The surface we are looking at is a patch of helices and a short loop, where methionine and leucine side chains lie among charged ones. It belongs to a cytoplasmic protein from unclassified Elusimicrobiota, and the binder covering it is a nanobody.

Here is the target: MNKKLLFMIFTDEACKQNHAFMYALECHKKGNKVRIILEGPAAACLNRLPEDGKFSGLFKLAKKNGLIEGVCKTAAGGCSTNKKARNVARMTEAEGLELISDLNGHAGIGRFIKNGYQVLVF

And here is the starting nanobody: QVQLVESGGGLVQAGGSLRLSCAASGRTSSINSMGWFRQAPGKEREFVAAILLEFEIIYYADSVKGRFTISRDNAKNTVYLQMNSLKPEDTAVYYCAAEVNFGDSFTKPEEYDYWGQGTQVTVSS

Structure prediction before any mutation:
Amino acid sequence: MNKKLLFMIFTDEACKQNHAFMYALECHKKGNKVRIILEGPAAACLNRLPEDGKFSGLFKLAKKNGLIEGVCKTAAGGCSTNKKARNVARMTEAEGLELISDLNGHAGIGRFIKNGYQVLVF
Amino acid sequence: QVQLVESGGGLVQAGGSLRLSCAASGRTSSINSMGWFRQAPGKEREFVAAILLEFEIIYYADSVKGRFTISRDNAKNTVYLQMNSLKPEDTAVYYCAAEVNFGDSFTKPEEYDYWGQGTQVTVSS
Repeated sequence: MNKKLLFMIFTDEACKQNHAFMYALECHKKGNKVRIILEGPAAACLNRLPEDGKFSGLFKLAKKNGLIEGVCKTAAGGCSTNKKARNVARMTEAEGLELISDLNGHAGIGRFIKNGYQVLVF
Repeated sequence: QVQLVESGGGLVQAGGSLRLSCAASGRTSSINSMGWFRQAPGKEREFVAAILLEFEIIYYADSVKGRFTISRDNAKNTVYLQMNSLKPEDTAVYYCAAEVNFGDSFTKPEEYDYWGQGTQVTVSS
């Protein structure tokens, strides 16, 4: 059975980010349509890509399979005094990922609900 | 409840190759990651390579990239380290490790719950 799953990831906790990506990859491997959106504090997970760790591998695999819908534009640039937040927008573009802003600068879920996606929030 | 047994070590000339094996037994279905570490006399244990078994996501230390290959045989609960283009600085005791409690890092020894006894690799110039 092929389901449509949207993974909305808000958490800045590394363990939960790792697990969210593992679940997304598992669901994809089982034939489901999977999309991932990085929101809020989770947008900063792009700072973990240069690090030696499991997250970089999970992220790259998800990206290779086209699972990453994008990063919330406001989350990527939300705090002007936070250099990590400013770097997130640049890193998003460098990775070839979309900065999503279809809900007043944020990444909306309405188009996914309309298209029959189940939404999982982390 | 996991036991790891390494084999395949030995003496080899620089430029040569060895293949290490790590056979896992016990509750092997609980293993998330397996890895290889090495320790030369008087040095701390250092990371070599690891694999996250479910997705076969692999990570190598910079010092071994392109020369070493980690792989697995799922039917035999065995992980291999193919070591090519060996150098004298690769001389060490090589340890297999298994992680059952999912951690964030491939490279931190403290995140691995079970360890083998080690196998000696000696690379002569």

All the structures and binding effects that follow are computed, not measured. Numbering runs sequentially along each chain, without an antibody scheme. Each round alters the current lead, the best design so far, and we begin with one that grips through its CDR2 and CDR3 loops.

Round one is F55Y, in CDR2, and predicted affinity is about the same. Phe55 lies against the target's Met22, Leu25, Glu26, Leu58 and Leu61. Tyrosine gives up Glu26 but adds a hydrogen bond to the Met22 backbone, apparently an even trade. We keep phenylalanine.

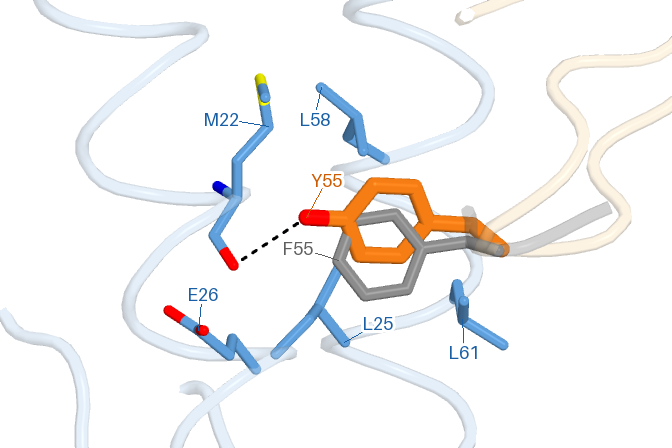
F55Y is shown with the old side chain gray, the new one orange, and target Met22, Leu25, Glu26, Leu58 and Leu61 blue. The close-ups each come from a single predicted structure, whose polar contacts are dashed; the discussion ignores those that don't recur across predictions.

Next door, E54A leaves predicted binding essentially unchanged. Glu54 makes a salt bridge and a backbone hydrogen bond with target Lys29, whereas alanine only grazes target Met22. A new salt bridge from binder Asp104 to target Arg48 may compensate. Glu54 stays.

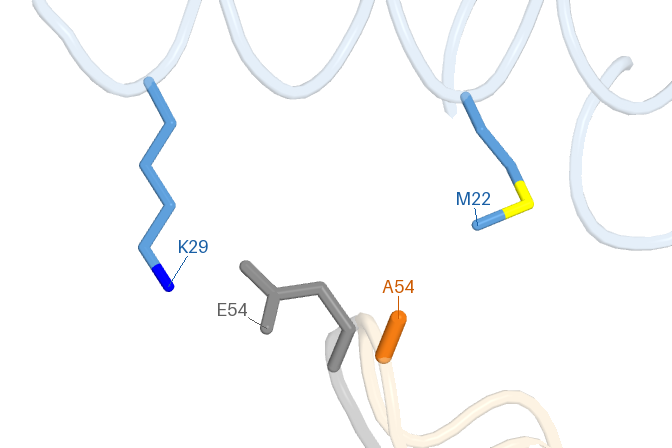
E54A appears beside target Met22 and Lys29.

With Y59A, also in CDR2, the modelled interface holds roughly level. The ring's contact with target Asp52 disappears, as do contacts from binder Phe102 and Asp104 to target Lys54 and Asn18, respectively. These seem dispensable here, but the current lead stands.

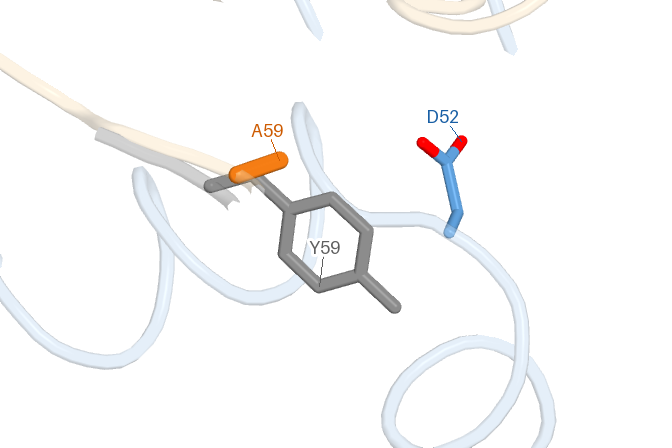
Y59A is drawn with target Asp52.

Round four, F55N, is predicted to bind far more weakly. No reliable pose emerges, so we can only infer that a small polar amide is a poor cover for the target's methionine and leucines.

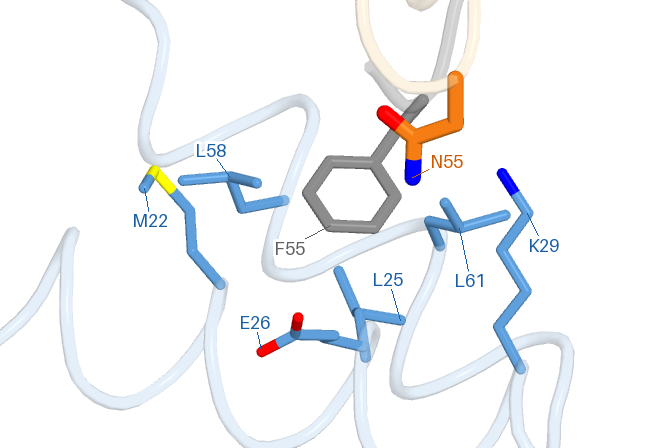
F55N is laid onto the earlier pose, among target Met22, Leu25, Glu26, Lys29, Leu58 and Leu61.

What about F55L? Predicted affinity is lower, and the pose is again uncertain. Leucine is hydrophobic and costs less than asparagine, yet only tyrosine matches phenylalanine, which suggests that this patch prefers a broad aromatic ring.

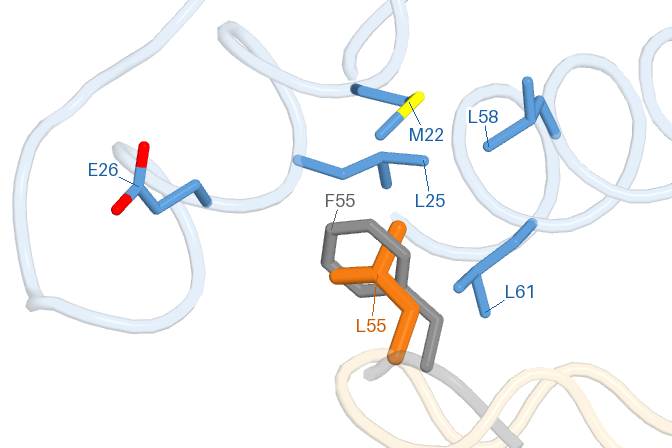
F55L faces target Met22, Leu25, Glu26, Leu58 and Leu61.

Round six combines F55Y with F102H and G103D in CDR3, and predicted binding is weaker. In the current lead, Phe102 touches target His19, Met22 and Lys54, and the Gly103 backbone bonds to that lysine. The variant cannot be placed reliably. Since F55Y alone is neutral, suspicion falls on the CDR3 pair.

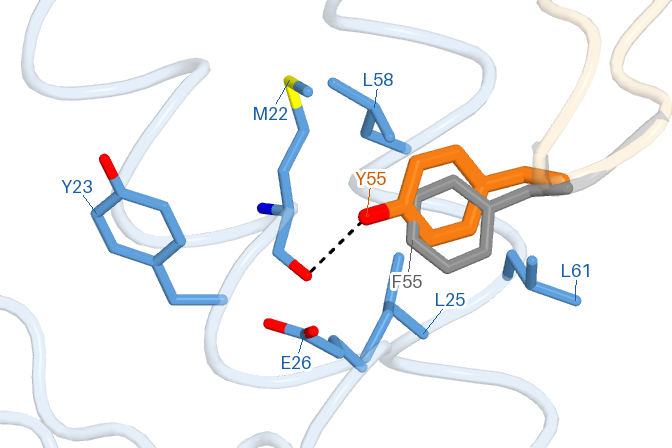
F55Y is seen with target Met22, Tyr23, Leu25, Glu26, Leu58 and Leu61.

When E54A, F55Y and Y59G come together, the modelled interface deteriorates. Tyr55 still bonds to the backbone of target Met22, but positions 54 and 59 let go of target Lys29 and Asp52. Despite some new contacts elsewhere, losses that are tolerable singly may add up, or glycine may loosen the loop.

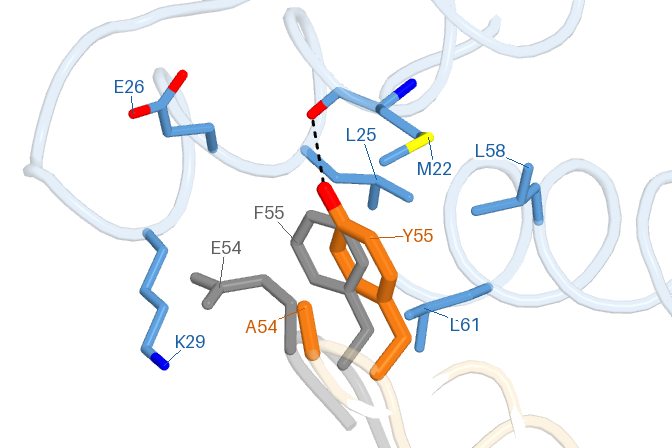
F55Y and E54A are shown with target Met22, Leu25, Glu26, Lys29, Leu58 and Leu61.

Round eight makes F106N in CDR3, and predicted affinity is lower. Phe106 rests on target Gly53 and Lys54. Asparagine keeps the lysine and hydrogen-bonds to it, but leaves the glycine, and nearby contacts shift. The new bond apparently cannot replace the ring's flat surface.

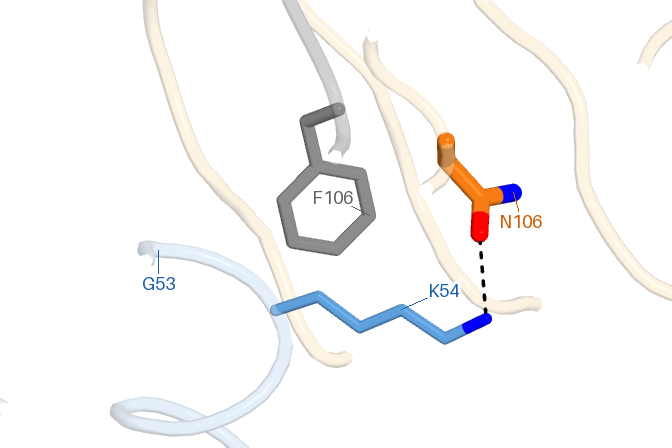
F106N sits beside target Gly53 and Lys54.

Nearby comes D104S, which is predicted to bind more tightly. Asp104 hydrogen-bonds to target Asn18 and, backbone to backbone, to Lys54. Serine instead nestles against target Ala14 and offers its backbone to Asn18. Binder Gly103 now bonds to Asn18 too, and binder Leu52 takes over from Phe55 against target Leu58. A smaller, uncharged residue may let the loop settle better. This becomes the current lead.

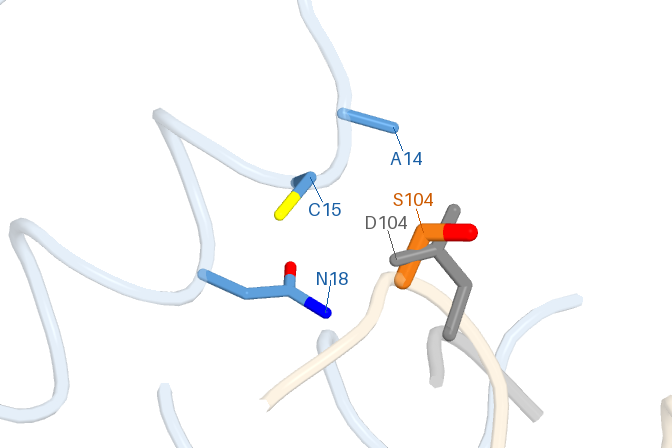
D104S is drawn with target Ala14, Cys15 and Asn18.

In round ten, F102R makes predicted binding weaker. Phenylalanine here spans target Asn18, His19, Met22 and Lys54, while arginine retains only His19, and binder Gly103 loses its bond to Asn18. A long, positive side chain is probably ill suited to a spot near methionine and lysine.

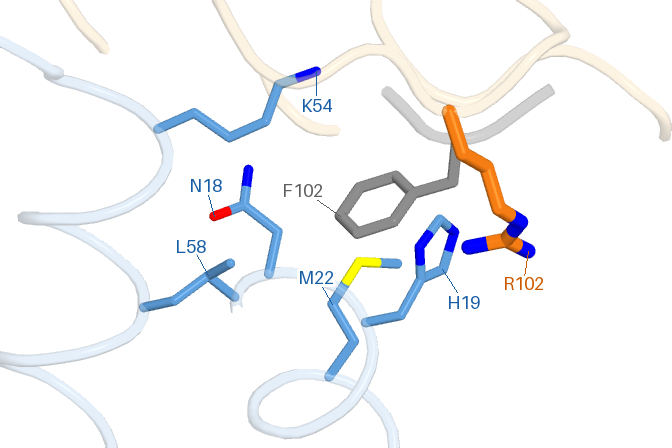
F102R appears among target Asn18, His19, Met22, Lys54 and Leu58.

For F106Q, predicted affinity is much lower. There is no dependable pose to inspect, but as with asparagine, a polar amide seems a poor substitute for the ring over target Gly53 and Lys54.

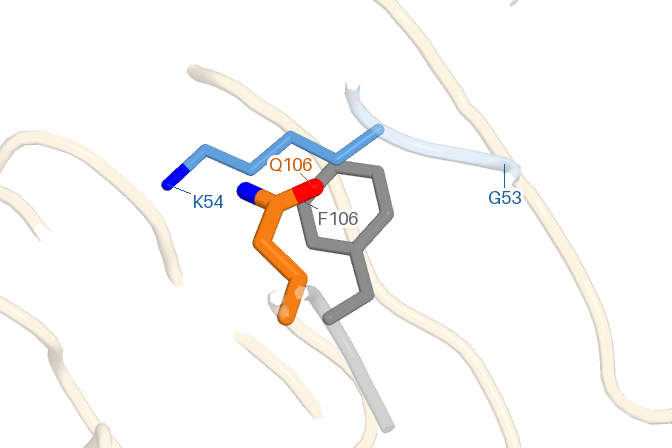
F106Q is shown by target Gly53 and Lys54.

Round twelve joins S33I, in CDR1, with F102L and S105P, and the modelled interface deteriorates sharply. Both serines only brush the target around Lys54, while Phe102 is well engaged. Proline could distort CDR3, but with the placement unresolved we cannot blame any single change.

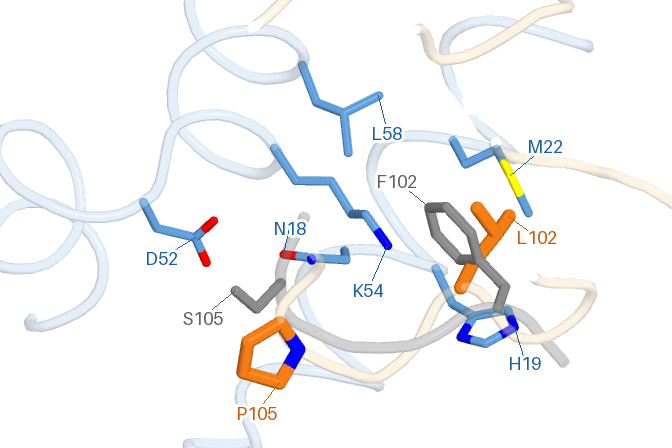
F102L and S105P are overlaid on the earlier pose, with target Asn18, His19, Met22, Asp52, Lys54 and Leu58.

Now take F102V: predicted affinity is higher. Valine keeps target His19 and Met22 and gives up Asn18 and Lys54. The contacts alone do not explain the gain, though a compact hydrophobic group may fit more easily. Val102 joins Ser104 in the current lead.

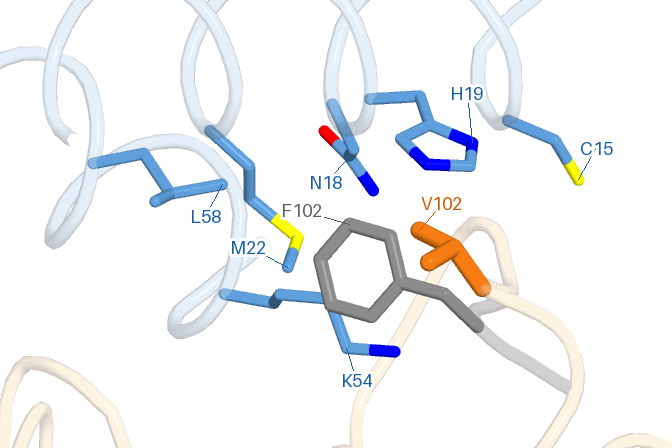
F102V is seen with target Cys15, Asn18, His19, Met22, Lys54 and Leu58.

The variant carrying Y59R, S104G and S105I is predicted to bind much more weakly. In the current lead, Tyr59 touches target Gly53, and the Ser104 backbone now bonds to target Asn18 and Arg48. Glycine might make that stretch too flexible, but no trustworthy pose is available and the changes cannot be separated.

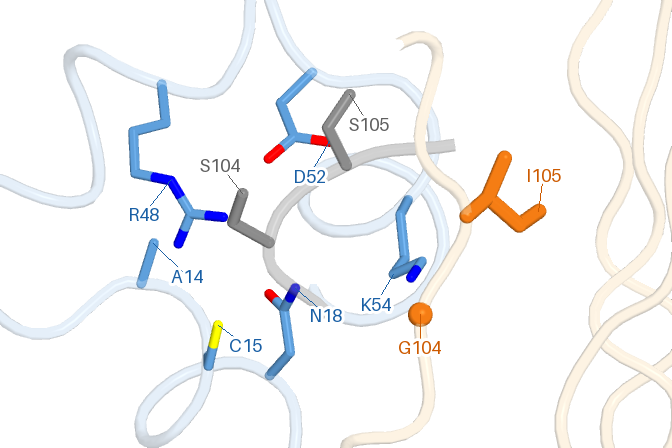
S104G and S105I are placed on the earlier pose, near target Ala14, Cys15, Asn18, Arg48, Asp52 and Lys54.

Round fifteen brings E56D, V102L and S104D, and predicted binding is far weaker. Position 56, in CDR2, has no lasting target contact either way. Leu102 adds target Lys54, while Asp104 bonds to target Asn18 but loses Arg48. Undoing the earlier serine change plausibly contributes, yet CDR2 actually gains contacts, so the size of the drop is unexplained.

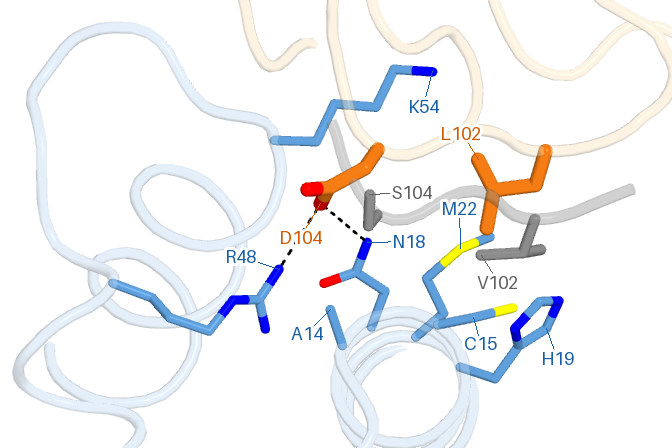
S104D and V102L appear with target Ala14, Cys15, Asn18, His19, Met22, Arg48 and Lys54.

With Y59D, S105R and T107S, the modelled interface improves. Where Ser105 hardly reached the target, arginine lies along its Glu51 and Asp52 and forms a salt bridge with Glu51. Thr107 had drifted out of contact, but Ser107 hydrogen-bonds to target Asp52, as does the backbone of binder Phe106. Asp59 stays against target Gly53 and bonds to its backbone, although it brings a negative charge near Asp52. Fuller engagement of this acidic loop probably outweighs the repulsion. We carry all three forward, with credit going to the set.

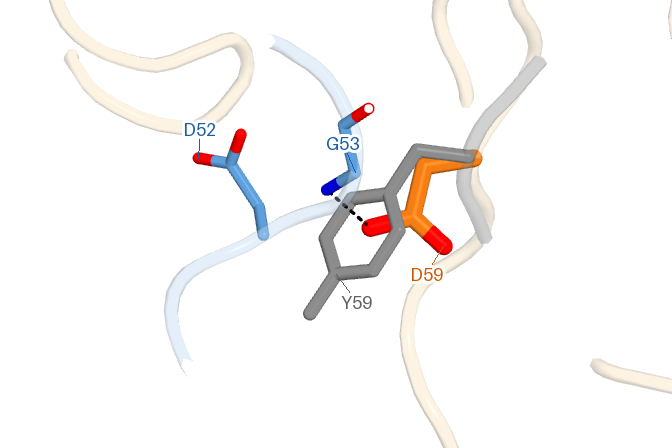
Y59D is drawn beside target Asp52 and Gly53.

Next are F55Y, D59A and F106Y, and predicted affinity is far lower. Alanine cannot make Asp59's side-chain bond to target Gly53, and Tyr106 adds a hydroxyl to a ring lying against target Asp52, Gly53 and Lys54. Either could matter, given that F55Y was neutral earlier, but the pose is too uncertain to say.

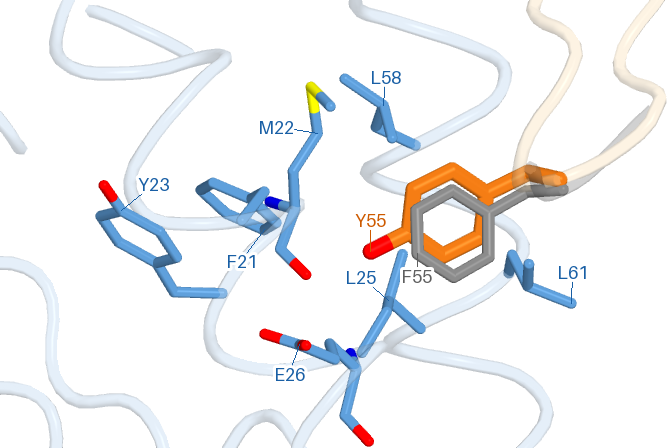
F55Y is set on the earlier pose, among target Phe21, Met22, Tyr23, Leu25, Glu26, Leu58 and Leu61.

Round eighteen tries L52Y, G103L and F106E, and predicted binding is much weaker. In the current lead, Leu52 meets target Leu58, and the Gly103 backbone bonds to target Asn18 and Lys54. Extra bulk could crowd both sites, and Glu106 could repel target Asp52. Without a credible pose, these remain guesses.

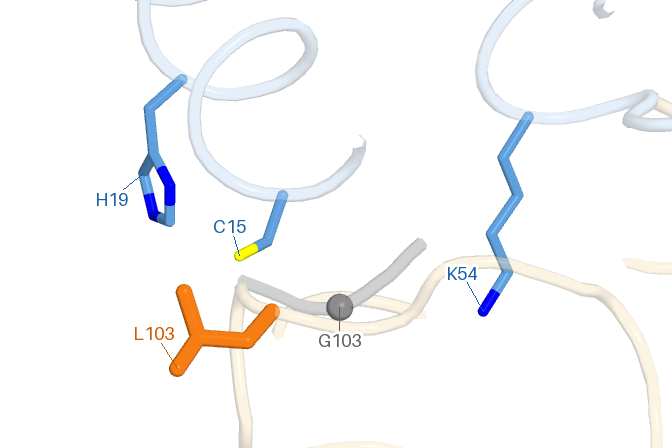
G103L is shown with target Cys15, His19 and Lys54.

The best design overall is therefore the one from round sixteen, carrying Y59D, F102V, D104S, S105R and T107S. It is predicted to bind far more tightly than the start, and its interface is modelled with confidence.

Here is its sequence: QVQLVESGGGLVQAGGSLRLSCAASGRTSSINSMGWFRQAPGKEREFVAAILLEFEIIDYADSVKGRFTISRDNAKNTVYLQMNSLKPEDTAVYYCAAEVNVGSRFSKPEEYDYWGQGTQVTVSS

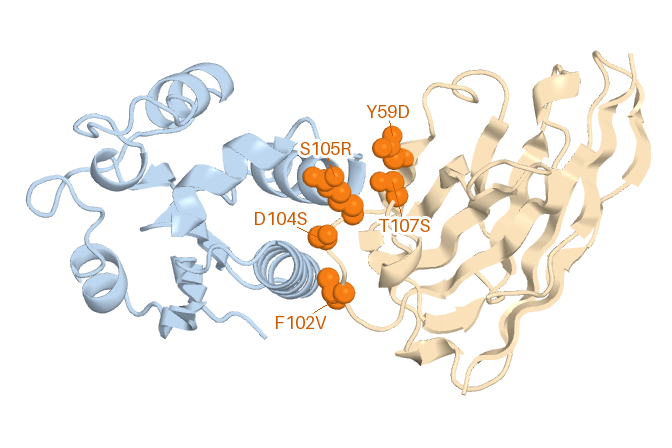
The whole complex shows the target in pale blue, the binder in pale orange, and the side chains that differ from the start as orange spheres.

So what does this target want? The predictions favor an aromatic ring at binder position 55, over target Met22, Leu25 and Leu61, and phenylalanine at 106, over target Gly53 and Lys54. They favor small residues in the middle of CDR3: valine at 102 against target His19 and Met22, then glycine and serine, whose backbones reach target Asn18. Around the target's acidic Glu51 and Asp52, they favor Asp59, Arg105 and Ser107 as a group. Binder Glu54 and Glu99 pair with target Lys29 and Lys54, although the former can go at little predicted cost and the latter is untested.

They disfavor asparagine or leucine at 55, polar amides at 106, arginine at 102 and a return to aspartate at 104. On this surface, the predictions favor keeping the rings at 55 and 106, keeping 102 to 104 compact, and placing polar partners along the acidic loop.